Q: Which part of the Type II toxin-antitoxin system VapC family toxin from Desulfobacter does this antibody Fv cover? Numbering simply runs along each chain as shown, not by an antibody scheme.
Target sequence: MIFLDTCALLYYAFERKQLSFTATRKIEENDGFLISSISIWEIGIKIKKGKLNIPISLQEFISKLHQVHHFYILSIDEKIWMDSLNLVWDHRDPADRVIVASAGANHMELLTSDRIILDFYFKAVW
Starting binder, heavy-chain then light-chain: VH: EVKLEESGGGLVQPGGSMKLSCAASGFTFNLVYMDWVRQSPEKGLEWVAEIENKKNNYAIHYAESVKGRFTVSRDDSKSSVYLQMNSLRAEDTGIYYCSGQSGFYWGQGTLVTVSA VL: QVVLTQSPGIMSASPGEKVTITCSASSSISYVYWFQQKPGTSPKLWIYSTSWLASGVPARFRGSGSGTSYSLTISRMEAEDAATYYCQQASSYPLTFGGGTKLEIK

Structure prediction before any mutation:
């Protein structure tokens, strides 16, 4: 099982050529994937602001994610919210903090191209 | 709702030049990388060139068969992508398609015929 | 560059038959795209990322595979499925297409 951040999810779904060699191998080696539900919100907001283009509706994308074998969208409970707030990390992006807290709580590798996350989360890979 | 419309094709002599245009609408053009793909009876579908978006520094990639002869460019303010073709050869004959976002978007194509 | 070999080049199928089209890569790749093309029209994305059906593609279509071996399957052939199908790899530059499989209805 491997956790994906929002950008890695979008590359996996629509732009696999943007995956690094290591990221591609990690996707092939794992039998399942997790994302935080905050990635859905992040995608929706970026589309609304004109900062992201995807070729299908967000609703259709979620429907297709549910059809992927061993693909899980994790809820955010109060424990994960508190974990995200308590990260000793000066990075303020709420989505990044929730994603890292979720991957950490599950002791998982996190697939991300974001250098700020790679420098902080010891199980982040790209 | 998405529309890509190629133009500029036609008949040209070997060694000649031609510029193709592709006008886009119905999506956020400046966020999407764009490709040129050509088709002929002999070779089928053949990727020609790609130009990435501004976030990826407009990085450009060419098929080996067209390097040094073709130049891809884009104008985000006009939602347009271009293909300048120089030193044309008979084997460049085909239908040229503008394509976006890994083939999610396709135009109708414009015919290029290179013949003496 | 990665060479994609499609098999068969041409085939016919009766309505209701199961159809399988294969795409073999000369070296290991991570995924393929499949395009459908009918005469006089541009290619249409049919299956992306190996197994994800494009919008409006009927559920009788399935994509699968990994490494060097990929396939497009139609569980029950219908007349509207008659077309040419191309696989494409985009794991590495240059991007390459298979030679196509022309699927005809009997």

A: In the model, it covers three neighbouring stretches of the target: Tyr12 to Lys17, Lys51 to Pro55, and a helical face from Glu60 to Leu65 with Val68 just beyond. The heavy-chain mostly handles the middle stretch. Its Thr28 backbone, Gln101 and Tyr105 hydrogen-bond to target Asn53, Phe104 lies against target Phe14 and Pro55, and Glu50 forms a salt bridge with target Lys17. The light-chain takes the rest, with Trp52 spread over target Tyr12, Ala13, Phe61, Lys64, Leu65 and Val68. All of this, including every outcome discussed below, comes from computational models; no laboratory experiment has checked any of it.

Q: Start with heavy-chain Tyr105 in CDR-H3 and light-chain Ser55 in CDR-L2. Is heavy-chain Y105L/light-chain S55R likely to make the binder stickier toward the target?

A: No, likely much less sticky, by the prediction, so the starting design remains the current lead. Tyr105 hydrogen-bonds to target Asn53 and rests on target Pro55, while Ser55 hydrogen-bonds to target Glu60. With both edits in place, the model finds no placement it can trust, so the new contacts cannot be read. Leucine cannot replace tyrosine's side-chain hydrogen bond, which may contribute, but the two edits are not separated.

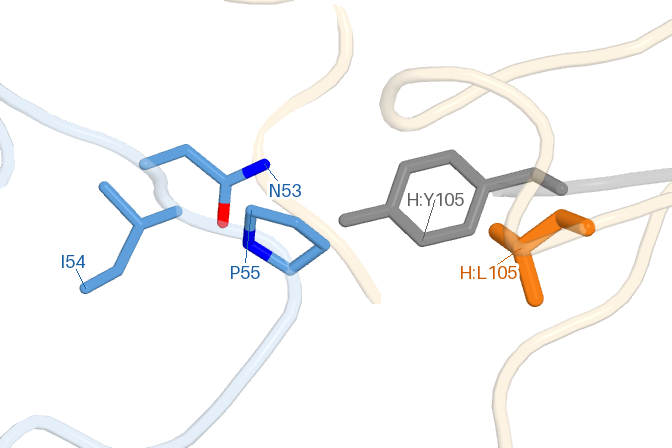
Heavy-chain Y105L near target Asn53, Ile54 and Pro55, with the old side chain in gray, the new one in orange and the target in blue. Only one of the repeated predictions is pictured each time, with dashes for its possible hydrogen bonds; the text goes by what most predictions agree on, which may be fewer bonds.

Q: Next come heavy-chain Phe104, also in CDR-H3, and light-chain Ser49 in CDR-L2. Does heavy-chain F104L/light-chain S49D render the binder less effective at binding the target?

A: Yes, far less effective, according to the prediction, and neither edit is kept. Phe104 sits against target Phe14 and Pro55, and the Ser49 side chain hydrogen-bonds to the backbone of target Ala13. Again the model offers no dependable pose for the edited pair. Leucine loses the aromatic ring that faces Phe14, a plausible part of the problem, though aspartate's share cannot be told apart.

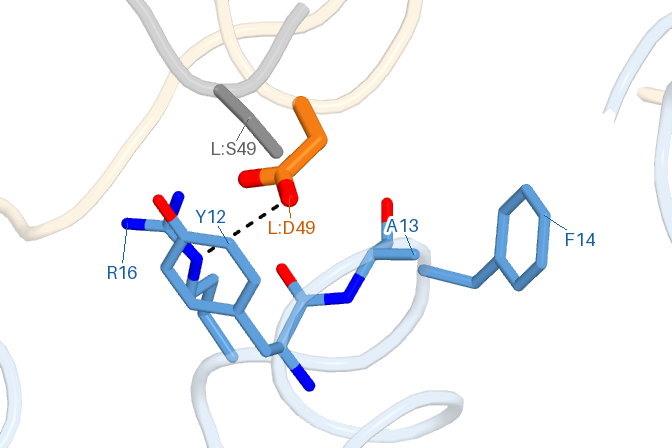
Light-chain S49D near target Tyr12, Ala13, Phe14 and Arg16.

Q: Stay in CDR-H3, at heavy-chain Ser102, which makes only slight contact with target Phe14. Would the heavy-chain S102N variant bind the target less well than the current lead?

A: No, it is predicted to bind better, and Asn102 is carried forward. The asparagine side chain hydrogen-bonds to the backbone of target Phe14, probably because it is longer than serine's and still polar. The gain comes despite two lost contacts elsewhere: heavy-chain Tyr33 with target Glu15, and light-chain Trp52 with target Leu65.

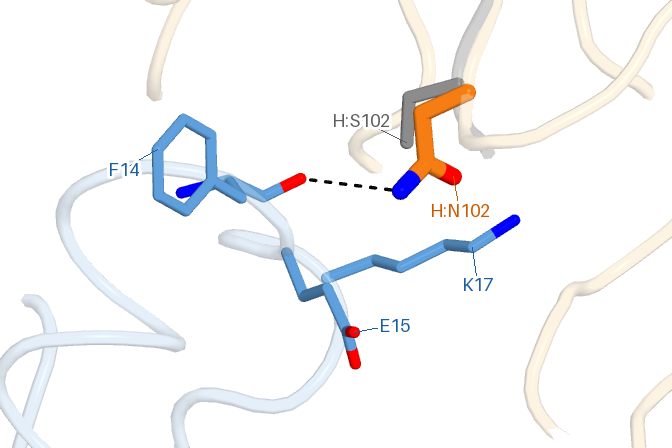
Heavy-chain S102N near target Phe14, Glu15 and Lys17.

Q: With Asn102 in place, consider heavy-chain Tyr33 in CDR-H1 and light-chain Leu95 in CDR-L3. If we make heavy-chain Y33D/light-chain L95V, do we lose affinity?

A: No, the prediction is that we gain it, and both edits join the current lead. Tyr33 lies on target Lys17 and hydrogen-bonds to target Gln18. Asp33 gives up the Gln18 bond and forms a salt bridge with Lys17, although it also sits close to target Glu15, which carries the same negative charge. Residue 95 has no lasting contact with the target as either leucine or valine. The new salt bridge is a reasonable candidate for the gain, but the pair is only judged together.

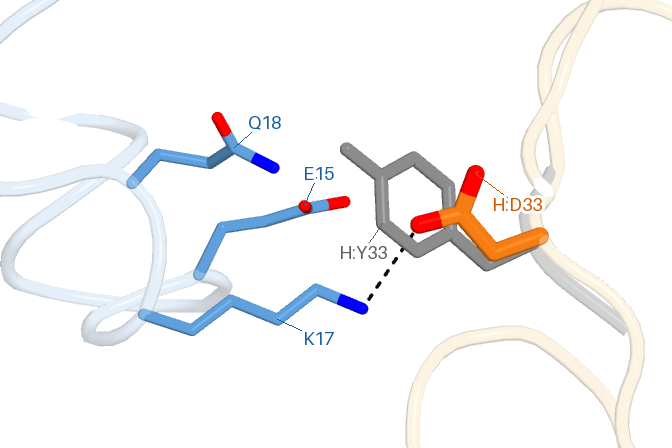
Heavy-chain Y33D near target Glu15, Lys17 and Gln18.

Q: Now take heavy-chain Asn56 in CDR-H2, which just grazes target Gln18, together with heavy-chain Tyr105. What happens to binding of the target when the binder carries heavy-chain N56Y/Y105S?

A: Binding probably deteriorates, and by a wide predicted margin, so the current lead stands. Tyr56 does gain contacts: a hydrogen bond to target Glu15 and packing against Gln18. Ser105, however, keeps no steady hold on target Asn53 or Pro55. The hydrogen bonds from the heavy-chain Thr28 backbone and from Gln101 to Asn53 vanish too. Serine is probably too small to fill tyrosine's place, but the edits come as a pair and the blame cannot be assigned.

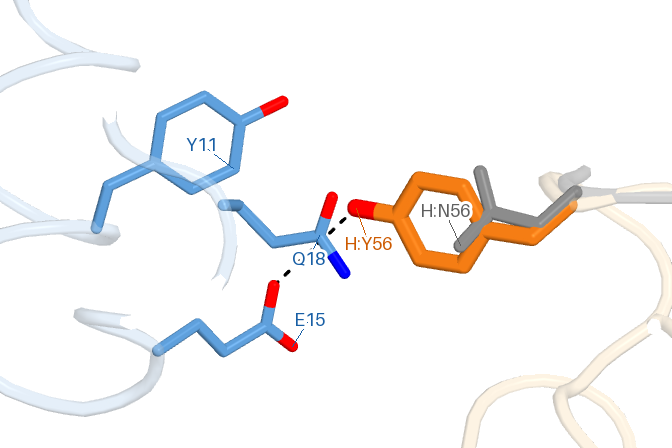
Heavy-chain N56Y near target Tyr11, Glu15 and Gln18.

Q: Turn to the light-chain, where Ser30 in CDR-L1 lies at the fringe of target Arg16, Thr24 and Glu28. In a hypothetical where the current lead acquires light-chain S30T, which direction would binding move?

A: Probably nowhere; the prediction stays flat, and Ser30 is retained. Thr30 settles against target Thr24, a firmer contact than serine has. One extra methyl group at the rim is a small change, which may be why it counts for little.

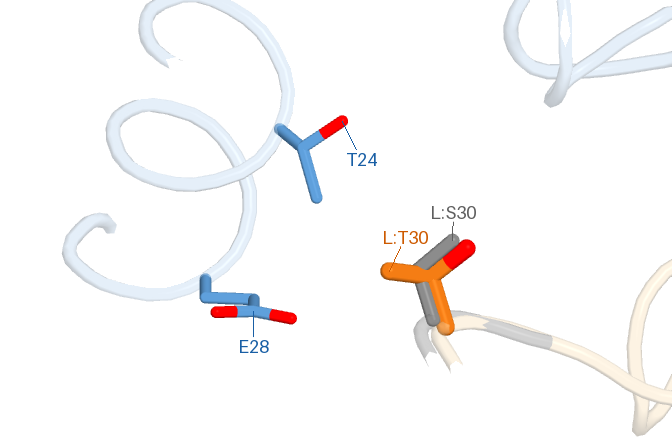
Light-chain S30T near target Thr24 and Glu28.

Q: Light-chain Tyr48 is a framework residue, yet it rests on target Phe14. Is light-chain Y48K likely to make the binder stickier toward the target?

A: No, likely far less sticky, as modelled, and Tyr48 stays. This edit is made alone, so the predicted loss belongs to it. The model no longer gives a reliable placement, which leaves the lysine's own contacts unknown. A likely reason is that a charged, flexible chain is a poor substitute for an aromatic ring against phenylalanine.

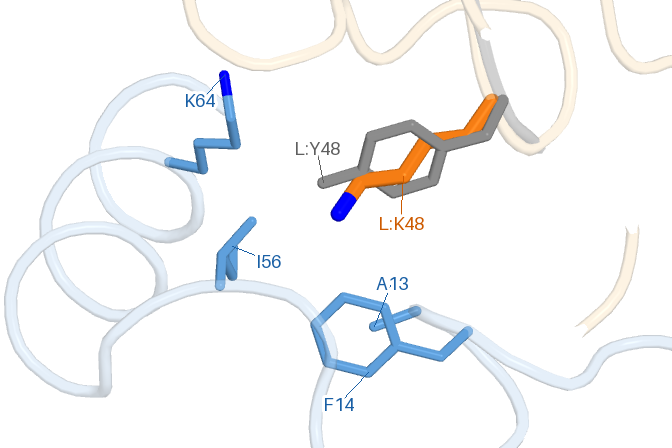
Light-chain Y48K, laid onto the earlier design's pose, near target Ala13, Phe14, Ile56 and Lys64.

Q: Light-chain Ala90 in CDR-L3 comes only marginally close to target Lys17. Does light-chain A90L render the binder less effective at binding the target?

A: No; it is predicted to be equally effective, and the current lead keeps Ala90. Leu90 has the same marginal contact with Lys17 as alanine. The larger greasy side chain seems to find nothing new to hold.

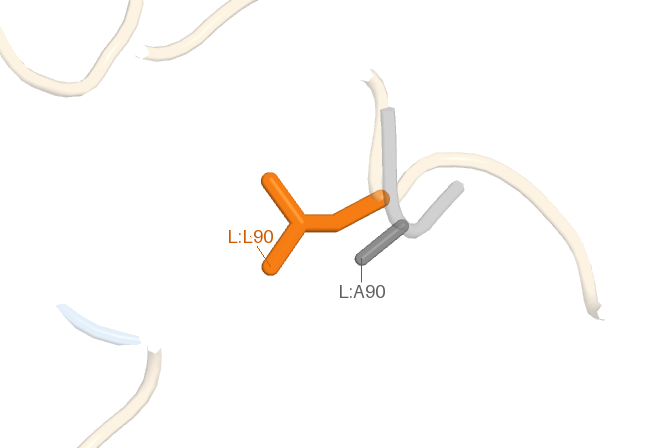
Light-chain A90L, with no target residue close enough to be drawn.

Q: Light-chain Tyr31 in CDR-L1 lies on target Arg16 and Lys17, and its side chain hydrogen-bonds to the Lys17 backbone. Would the light-chain Y31W variant bind the target less well than the current lead?

A: No, it would bind about as well, by the prediction, and Tyr31 remains for now. Trp31 still covers Arg16 and Lys17 but lacks the hydrogen bond. This suggests that a broad aromatic surface can make up for that bond here.

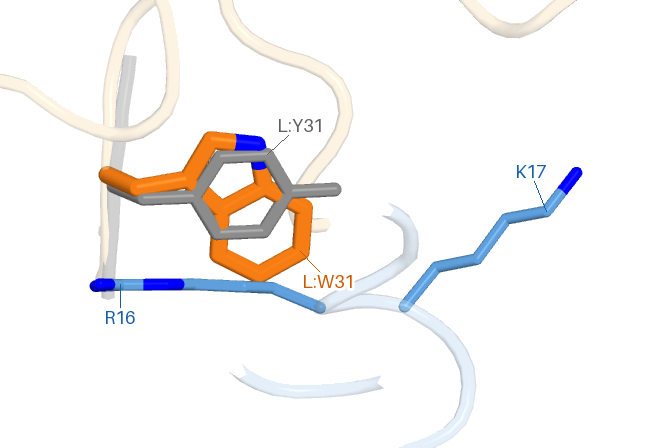
Light-chain Y31W near target Arg16 and Lys17.

Q: Light-chain Tyr33 in CDR-L1 uses its side chain to hydrogen-bond to the backbone of target Phe14, the same residue Tyr48 rests on. If we make light-chain Y33I/Y48L, do we lose affinity?

A: Yes, predicted affinity falls sharply, and both tyrosines stay. Ile33 has no steady contact with the target, and Leu48 only grazes target Ala13, so both holds on Phe14 disappear. Light-chain Ser49 also shifts its hydrogen bond from the backbone of Ala13 to that of target Tyr12. Isoleucine cannot make tyrosine's side-chain hydrogen bond, and leucine has no ring, but how much each edit costs is unresolved.

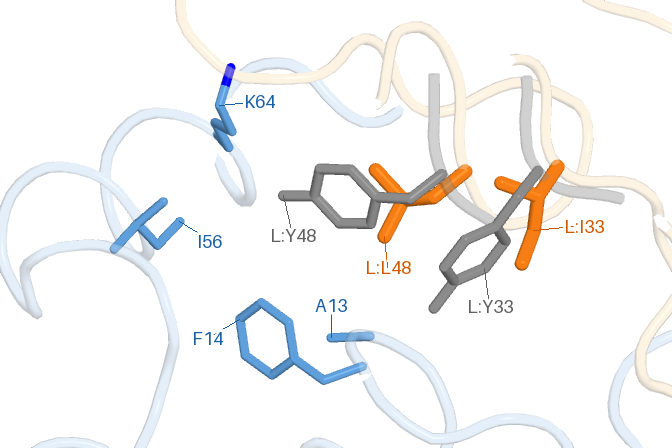
Light-chain Y33I and Y48L near target Ala13, Phe14, Ile56 and Lys64.

Q: Return to light-chain positions 31 and 90, this time with lysine at both. What happens to binding of the target when the binder carries light-chain Y31K/A90K?

A: Binding probably deteriorates, with a large predicted drop, so neither lysine is kept. Lys31 leaves target Arg16 and Lys17 and hydrogen-bonds to the backbone of Tyr12 instead, while Lys90 has no lasting contact. Three other contacts go: the heavy-chain Thr28 backbone bond to Asn53, light-chain Tyr48 against Phe14, and light-chain Ser49 against Arg16. Adding positive charge beside Arg16 and Lys17 is probably unfavorable, though the pair does not show which lysine matters more.

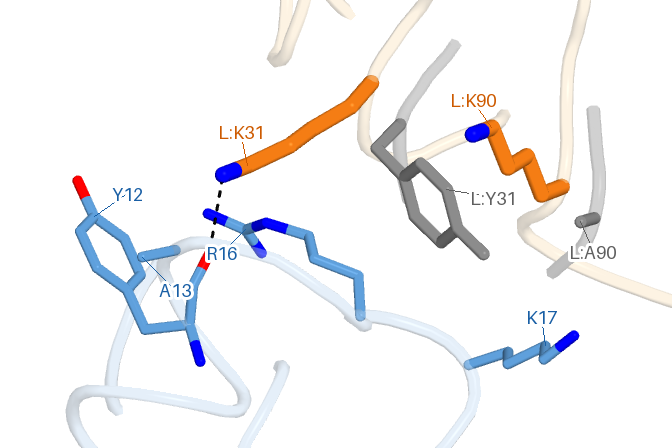
Light-chain Y31K and A90K near target Tyr12, Ala13, Arg16 and Lys17.

Q: Back in CDR-H3, heavy-chain Gln101 hydrogen-bonds to target Asn53 and lies on Pro55, while Asn102 now bonds to both the Phe14 backbone and Lys17. In a hypothetical where the current lead acquires heavy-chain Q101G/N102T, which direction would binding move?

A: Downward, most likely, and a long way in the prediction; Gln101 and Asn102 are retained. Gly101 holds nothing steadily, Thr102 merely skims Phe14 and Lys17, and the Thr28 backbone bond to Asn53 is lost as well. Glycine has no side chain with which to replace glutamine's contacts, a likely part of the loss, but the two edits are not tested apart.

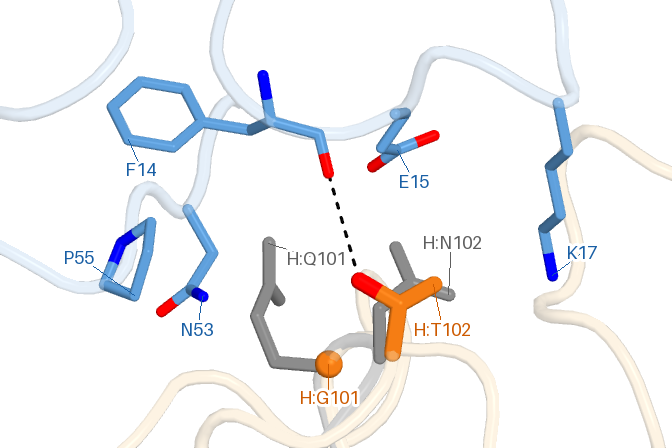
Heavy-chain Q101G and N102T near target Phe14, Glu15, Lys17, Asn53 and Pro55.

Q: Light-chain Tyr31 again, now simply without its hydroxyl group. Is light-chain Y31F likely to make the binder stickier toward the target?

A: Yes, likely stickier, by the prediction, and Phe31 enters the current lead. It keeps the packing on target Arg16 and Lys17 and drops the hydrogen bond to the Lys17 backbone. Aromatic contact therefore seems to matter more than that bond. The contacts do not explain why phenylalanine gains when tryptophan, which also loses the bond, only holds level.

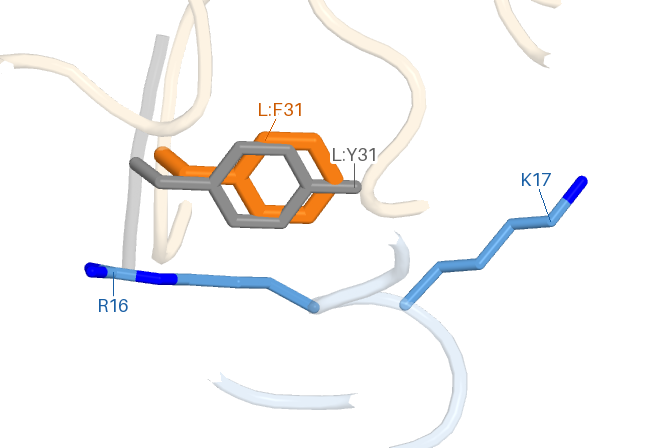
Light-chain Y31F near target Arg16 and Lys17.

Q: Last, take heavy-chain Phe27 in CDR-H1, which lightly touches target Asn53, and light-chain Ser49, which now lies against Arg16 as well as bonding to the Ala13 backbone. Does heavy-chain F27L/light-chain S49R render the binder less effective at binding the target?

A: Yes, much less effective, as predicted, and neither edit is adopted. Leu27 touches Asn53 as lightly as before. Arg49 moves to target Tyr12 and Ala13, bonding to the Tyr12 backbone. New salt bridges appear, from heavy-chain Asp35 and Glu50 to Arg16 and from heavy-chain Glu52 to Lys17. Yet the Thr28 backbone and Tyr105 bonds to Asn53 are lost, as is light-chain Phe31's contact with Lys17. A bulky positive side chain near Arg16 is a plausible culprit, but the edits are joined.

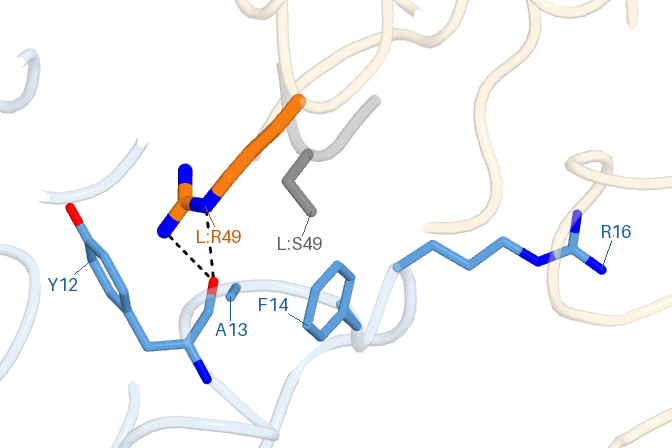
Light-chain S49R near target Tyr12, Ala13, Phe14 and Arg16.

Q: Which design stands at the end?

A: The one carrying heavy-chain S102N and Y33D with light-chain L95V and Y31F. It is predicted to bind far better than the starting design, and its modelled interface is confident.
Final binder, heavy-chain then light-chain: VH: EVKLEESGGGLVQPGGSMKLSCAASGFTFNLVDMDWVRQSPEKGLEWVAEIENKKNNYAIHYAESVKGRFTVSRDDSKSSVYLQMNSLRAEDTGIYYCSGQNGFYWGQGTLVTVSA VL: QVVLTQSPGIMSASPGEKVTITCSASSSISFVYWFQQKPGTSPKLWIYSTSWLASGVPARFRGSGSGTSYSLTISRMEAEDAATYYCQQASSYPVTFGGGTKLEIK

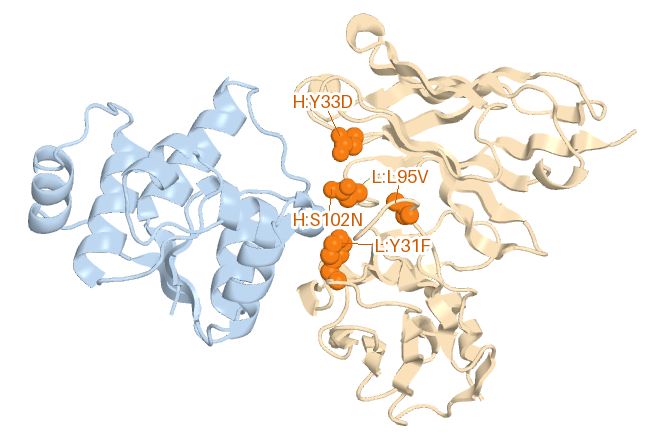
The whole final complex, with the target in pale blue, the binder in pale orange and the side chains that differ from the start as orange spheres.

Q: So what does this target want from a binder?

A: The predictions favor aromatic side chains around target Phe14. Light-chain Tyr48 has the clearest case, since lysine alone there is costly; heavy-chain Phe104 and light-chain Tyr33 look important too, but only from paired edits. Light-chain 31 wants a flat aromatic over Arg16 and Lys17, with phenylalanine ahead of tyrosine and tryptophan.

Around target Asn53 and Pro55, the predictions favor keeping heavy-chain Gln101 and Tyr105, which combine polar reach with packing. Every design that replaces either one falls, though always with a second edit. At heavy-chain 102, asparagine beats serine on its own. Aspartate at heavy-chain 33 suits nearby Lys17, but its gain is shared with L95V. The new contacts of Asn102 and Asp33 do not stand out in the final modelled interface, so those explanations stay tentative.

Light-chain 49 seems to want a small polar residue, as designs with aspartate or arginine there both fall, again in pairs. Light-chain 30 and 90 tolerate small or greasy changes without reward. What to avoid, as far as the predictions go, is added positive charge beside Arg16 and Lys17, and trimming the side chains that hold Phe14 and Asn53.